The binder, a nanobody, covered a largely hydrophobic surface of a DUF2922 domain-containing protein from Lactobacillus, where a helix lay beside two strands, bordered by polar loops. All structures and binding outcomes described here were computed, not measured.

Target sequence: MAKKVLKLNFKNQKDKIKTITIANPKEGLSKEVVQGAMAKIVAAKAFSKEEVELYTSVDSAKYYTTQSDEIFDAE

Starting nanobody, numbered sequentially rather than by an antibody scheme: QVQLQESGGGLVQAGGSLRLSCAASGSLDSFFLLGWYRQAPGKQRELVAAILSGGTKLYANSVKGRFTISRDNAANTVYLQMNSLKPEDTAVYYCNVLNYTRRRSGGDYWGQGTQVTVSS

Folding the sequences together gives this model.
């Protein structure tokens, strides 16, 4: 069974990747819509933790699909 | 295709509470981002709270702990509960919906705004 998520990757103020994960993403997503949403979050300049701004620039957006195939299930 | 109408603004004393509502003319089931923005006179419009598809909520540091964004899917309505209001929260508050779409444009809808005024 495959599970799909959408990961929105940002760089924080320390140039480290910070990710927002969207479960059960819908289809019909354009580059422009994703970039627009991420730009809104970056432009806010208002999300910090321990004085490090979490979302200072856009890095990437990716779908991740994970599949597991059961060999057995111990009841 | 989605029309948004904010309501619930008004004049309130510092320390008070207001609940803003944003009624959508169409379904919100396809949202990618639901947001509340505010714009004070002479300042740029700023994002104060958002819900992303999948349920993640984001709050600007200036409102965290005081404001709560939520939605009622059945009523096609987004809410902003604003507690412990301060004079610096005075602004026009705008609702924003960004839908999933394959198009380069469209899917980004704004309301006309509702005024919140917090007196000391």
């Amino acid at each position: 069974m495959a599970k799909k998520v959408l990961k929105l990757n940002f760089k924080n103020q320390k140039d480290k990747i910070k990710t927002i994960t969207i479960a059960n993403p819908k289809e019909g997503l354009s580059k422009e819509v994703v970039q627009g949403a991420m730009a809104k979050i970056v432009a806010a300049k208002a999300f910090s933790k321990e004085e490090v701004e979490l979302y200072t620039s856009v890095d990437s957006a990716k779908y991740y699909t994970t599949q597991s195939d059961e060999i057995f299930d111990a009841e | 295709q989605v029309q948004l109408q904010e309501s619930g603004g008004g004049l309130v004393q510092a320390g008070g509470s207001l609940r803003l509502s944003c009624a959508a003319s169409g379904s919100l089931d396809s949202f990618f981002l639901l947001g509340w923005y505010r714009q004070a006179p002479g300042k740029q419009r700023e994002l104060v709270a958002a819900i992303l598809s999948g349920g993640t909520k984001l709050y600007a540091n200036s409102v965290k702990g005081r404001f709560t964004i939520s939605r009622d899917n059945a009523a096609n309505t987004v809410y902003l509960q604003m507690n412990s209001l301060k004079p610096e929260d005075t602004a026009v508050y705008y609702c924003n919906v960004l839908n999933y779409t394959r198009r380069r444009s469209g899917g980004d809808y704004w309301g006309q705004g509702t005024q919140v005024t917090v007196s000391s």

At the start, the binder's Phe32 in CDR1 sat among the target's Leu6, Leu8, Ile22, Leu29, Val34 and Ala37. CDR2 leaned on Ile20, and the framework met the loop around Phe47. CDR3 ran from the target's Lys26 along the helix to Lys40.

Following L52R, Y59R, Y100S and R103K, predicted binding was greatly reduced. The binder's Leu52 had packed on the target's Ile20, and Tyr100 on Lys26 and Leu29. No reliable pose emerged. A charge against a hydrophobic strand and the loss of a ring were both plausible costs.

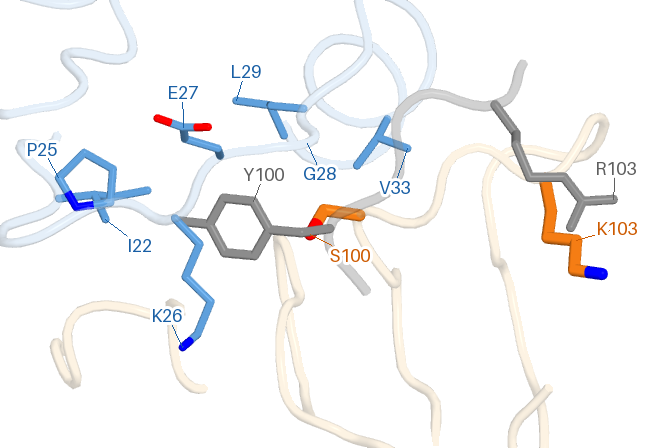
Y100S and R103K laid onto the earlier pose near the target's Lys26 and Leu29, with old side chains gray, new ones orange and target residues blue. In every panel, a dashed line is a polar contact in that particular model; the text follows the consensus of the predictions, so the two can differ.

The binder bearing F32T and N99S fell far short of the running best in the predictions. Its placement was uncertain. Asn99 had only grazed the target's Val33, so suspicion fell on the small, polar threonine, which could hardly fill Phe32's hydrophobic site.

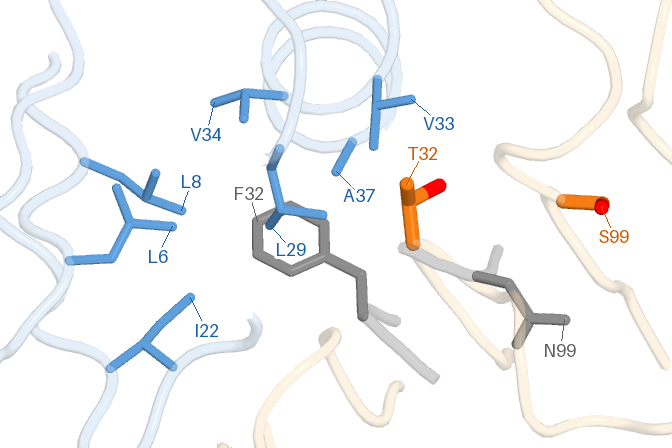
F32T and N99S with the target's Leu6, Leu8, Leu29 and Val33.

For L52I, L98M, T101N and R102K, the computed effect on binding was unfavorable. Ile52 added packing on the target's Ile22, and Met98 shifted from Val33 toward Lys40. However, binder residues 101 to 103 lost their backbone hydrogen bonds to the target's Gly28 and Ser30, perhaps outweighing the new packing.

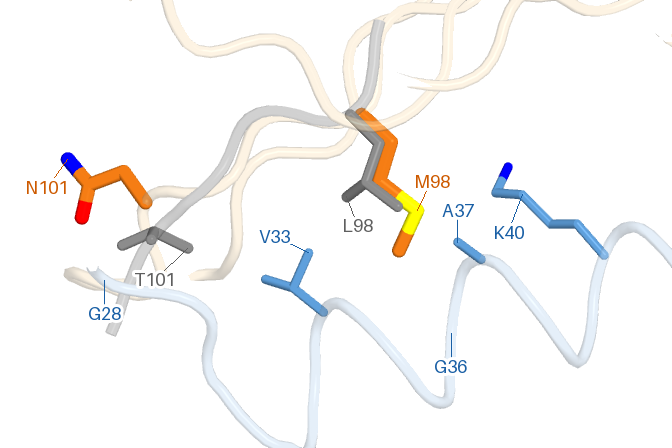
L98M and T101N with the target's Gly28, Val33, Ala37 and Lys40.

If I had to sum up the prediction for F32W and S53Y in a word, it would be worse. The model could not place this mutant with confidence. Tryptophan may have crowded Phe32's site, though tyrosine also added bulk where Ser53 had just brushed the target's Ile22.

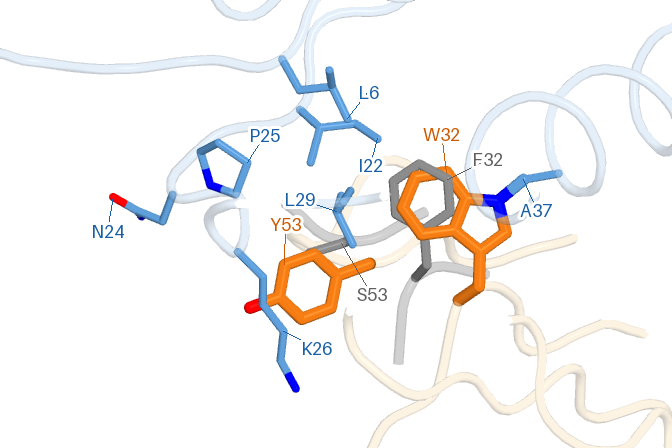
F32W and S53Y with the target's Leu6, Ile22, Lys26 and Leu29.

After F32R, L52F, L58Y and R103A, modelled binding dropped sharply. With no dependable pose, I could only infer a cause. Arginine brought charge to Phe32's nonpolar surroundings, and tyrosine brought a hydroxyl to where Leu58 had packed on the target's Ile20, Ile41 and Phe47.

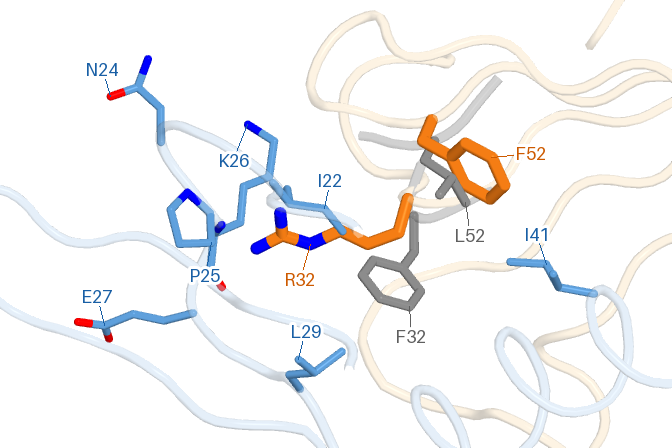
F32R and L52F laid onto the earlier pose near the target's Ile22, Leu29 and Ile41.

The mutant carrying S53V and D108L was predicted to underperform the running best. Its pose was unresolved. The binder's Ser53 had made little contact, but Asp108 had formed a salt bridge with the target's Lys40, which leucine could not replace.

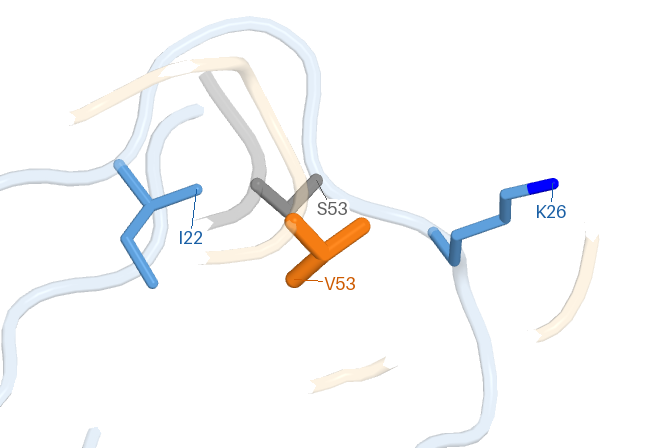
S53V with the target's Ile22 and Lys26.

The modelled effect of S30D, N96S, T101I and R104F was about neutral. The binder's new Asp30 formed a salt bridge with the target's Lys26. Meanwhile, position 96 lost its hydrogen bond to Lys40, position 104 its salt bridge to Glu32, and CDR3 its backbone bonds to Gly28 and Ser30. Either the gain offset the losses or those contacts mattered little.

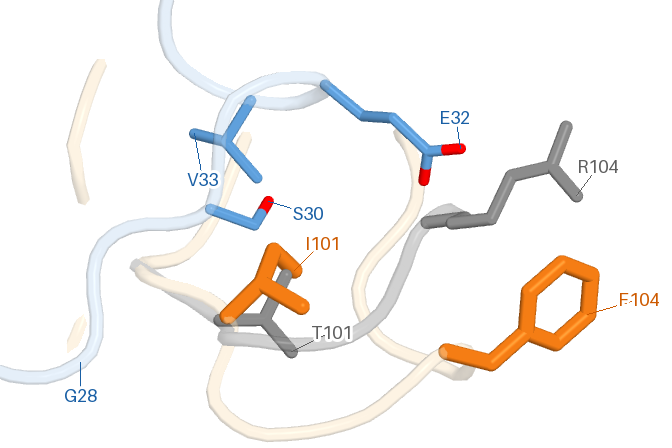
T101I and R104F with the target's Gly28, Ser30, Glu32 and Val33.

In short, L52K and Y100E were predicted to be far worse. No convincing pose was found. Both mutations put charges where the binder had packed on nonpolar side chains, the target's Ile20 and Leu29, and either could have been responsible.

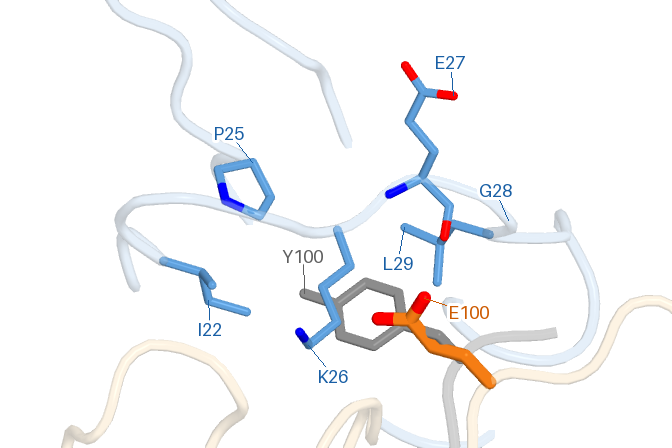
Y100E laid onto the earlier pose near the target's Lys26, Glu27 and Leu29.

With R102T and D108Q, predicted binding was reduced. Thr102 lost arginine's contacts with the target's Gly28. Gln108 kept only a hydrogen bond to Lys40 in place of the salt bridge, and the binder's Asn96 let go of that lysine. Phe32 also slipped off the target's Leu8 and Leu29, so the cost may have been spread widely.

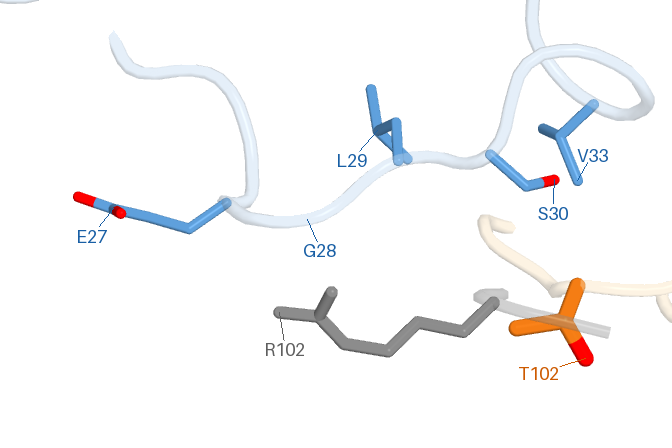
R102T with the target's Gly28, Ser30 and Val33.

The binder bearing L52Y and R102P did far worse than the running best in the model. Its position on the target was doubtful. Tyrosine may have buried a hydroxyl near the target's Ile20, while proline could have distorted the CDR3 backbone that had bonded to Gly28.

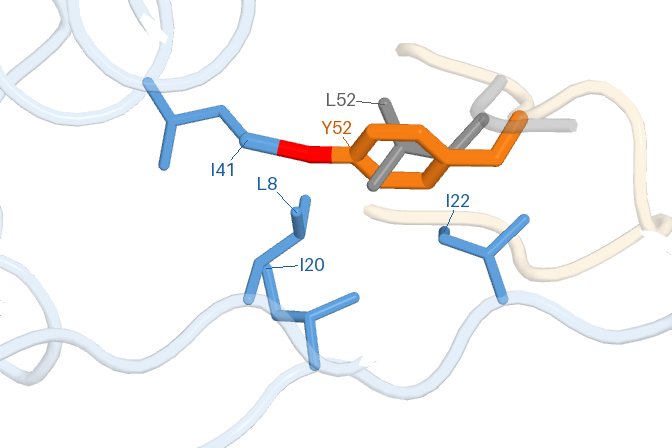
L52Y with the target's Leu8, Ile20, Ile22 and Ile41.

For N99G, the predicted effect on binding was favorable. Glycine, like asparagine, only skimmed the target's Val33. Elsewhere, the binder's Phe32 traded Leu8 for Val33, Thr56 gained a hydrogen bond to the backbone of Thr21, and CDR3 lost some backbone pairing. Glycine's flexibility may have let the loops resettle, though the contacts did not clearly explain the gain. This mutant became the running best.

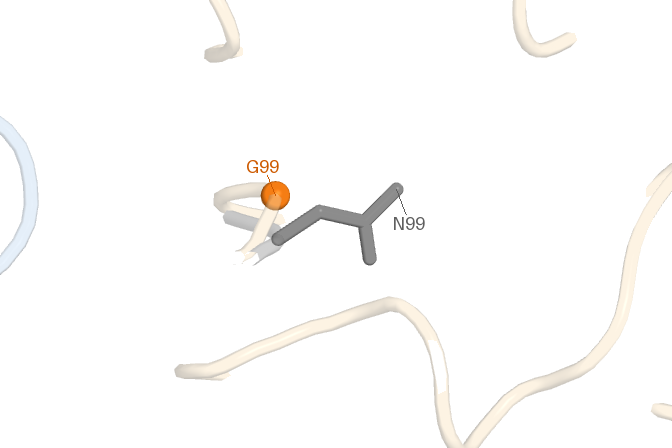
N99G, with no target residue close enough to be drawn.

My summary of the prediction for S53G, L58M, Y100F and D108N would be much worse. No trustworthy pose was available. Asn108 gave up the charge that had paired with the target's Lys40, and Met58 altered the side chain against Ile20, Ile41 and Phe47, but no single mutation could be blamed.

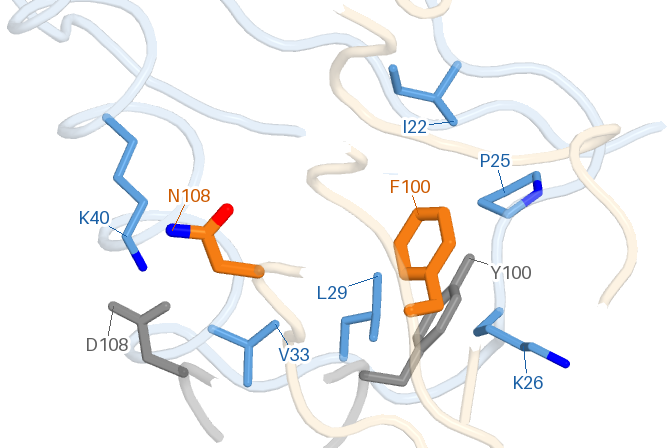
Y100F and D108N with the target's Lys26, Leu29 and Lys40.

Following F32Y alone, computed binding fell steeply. The binder's Phe32 had packed on the target's Leu6, Ile22, Leu29, Val33 and Ala37, whereas the mutant had no assured pose. Only a hydroxyl had been added, suggesting a site intolerant of extra polarity or length. That reading also fitted the threonine, tryptophan and arginine mutants.

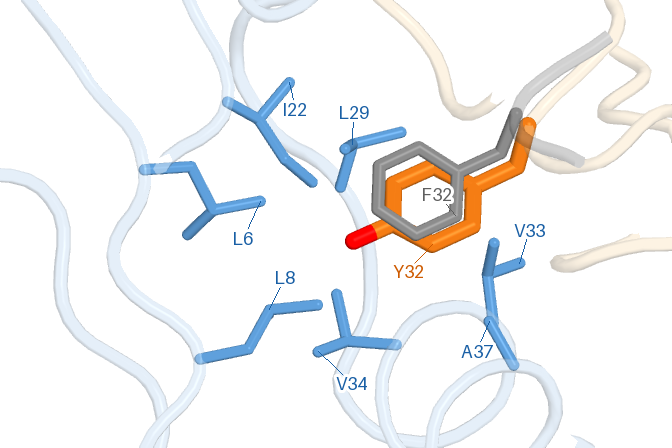
F32Y with the target's Leu6, Ile22, Leu29 and Ala37.

The binder bearing S30I and L52F was predicted to outperform the running best. Ile30 made only glancing contact with the target's Lys26. Where Leu52 had lain on Ile20 and Ile22, Phe52 reached Leu8, Ile22 and Ile41, plausibly filling the space between strands and helix, though its share of the gain was not isolated. The earlier poor result with L52F had therefore probably reflected its companions. Both mutations were kept.

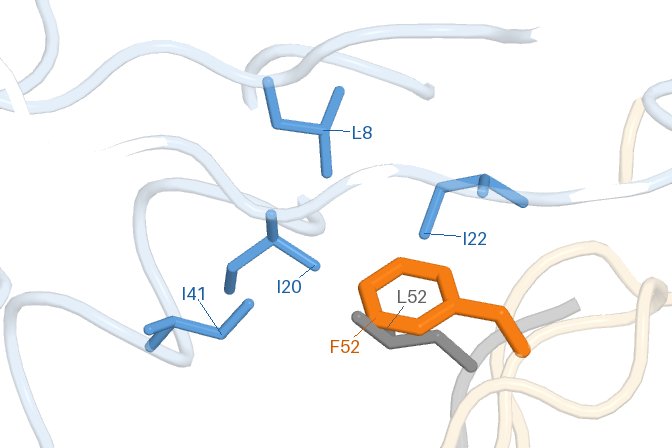
L52F with the target's Leu8, Ile20, Ile22 and Ile41.

The computed effect of S53I, Y100D, T101D and G106P was favorable. Asp100 gave up tyrosine's packing on the target's Lys26 and Leu29, instead hydrogen bonding to Ser30 and resting on Val33. Ile53 took over the packing on Lys26, Pro106 settled on Glu32 and Val33, and Asp101 made no lasting contact.

Aspartate suits a serine at the start of a helix, where hydrogen bond donors are often exposed. Serine, glutamate and phenylalanine at binder position 100 had appeared in poorer mutants, but with different companions, so credit belonged to the whole set. All four mutations were carried forward.

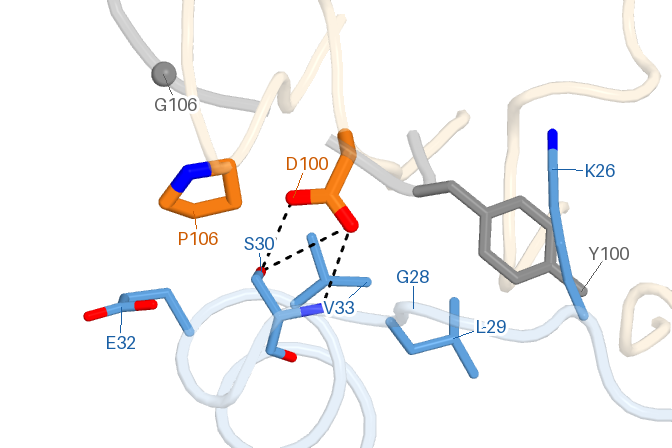
Y100D and G106P with the target's Lys26, Ser30, Glu32 and Val33.

In a word, the prediction for G54L was worse. The binder's Gly54 had lain lightly against the target's Ile22 and Ala23. Leucine packed on Asn24, and the binder's Phe32 gained Val34, so lost contacts did not explain the result. Perhaps the CDR2 turn needed glycine's backbone freedom.

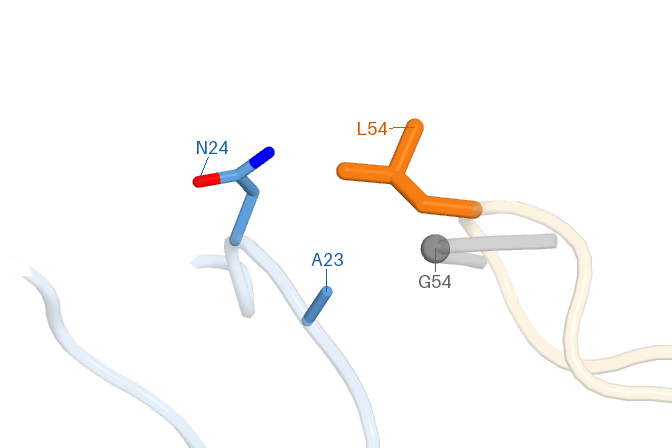
G54L with the target's Ala23 and Asn24.

After T56N and Y59M, predicted binding was essentially unaltered. Asn56 kept threonine's hydrogen bond to the backbone of the target's Thr21 and added packing on Ile20. Met59, like tyrosine, hardly met Ala46 and Phe47. CDR1 gained some packing while Pro106 lost Val33, and neither mutation was kept.

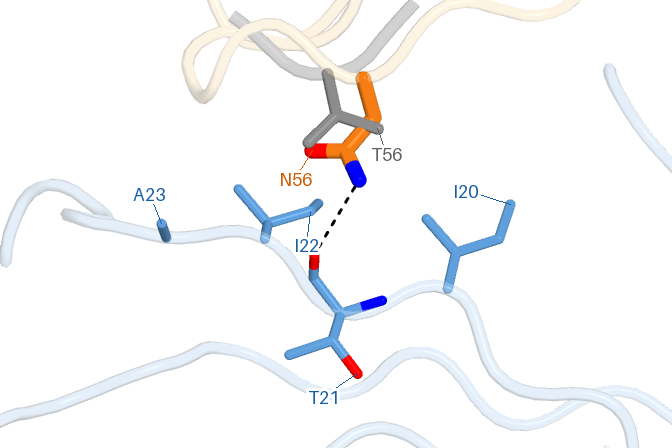
T56N with the target's Ile20, Thr21 and Ile22.

The best design overall carried S30I, L52F, S53I, N99G, Y100D, T101D and G106P. It was predicted to bind far better than the start, with a confidently modelled interface.

Its sequence: QVQLQESGGGLVQAGGSLRLSCAASGSLDIFFLLGWYRQAPGKQRELVAAIFIGGTKLYANSVKGRFTISRDNAANTVYLQMNSLKPEDTAVYYCNVLGDDRRRSPGDYWGQGTQVTVSS

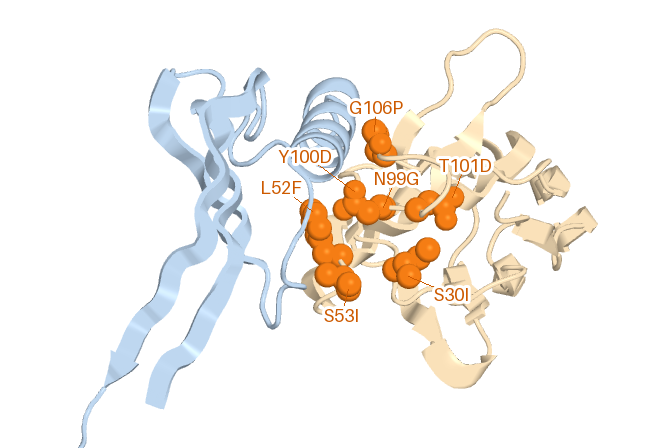
The whole final complex, with the target pale blue, the binder pale orange and side chains that differ from the start as orange spheres.

Taken together, the predictions favored hydrophobic side chains between the target's strands and helix. The clearest preference was for phenylalanine at binder position 32, against Leu6, Leu29, Val33 and Ala37. The best design added Phe52 against Leu8, Ile22 and Ile41, and retained Leu58 on Ile20, Ile41 and Phe47, and Leu98 on the helix.

Around this core, the favored design offered polar partners: the binder's Asp108 and Asn96 for Lys40, Asp100 for Ser30, Thr56 for the backbone of Thr21, and Asn61 for Ala46 and Ser48. Its Ile53 and Pro106 packed at the rim, and glycine was preferred at 54 and 99.

The predictions argued most directly against tyrosine at binder position 32 and leucine at 54. Less certainly, since these mutations never came alone, they disfavored other replacements of Phe32, a charge or hydroxyl at 52, and loss of the negative charge at 108 facing the target's Lys40.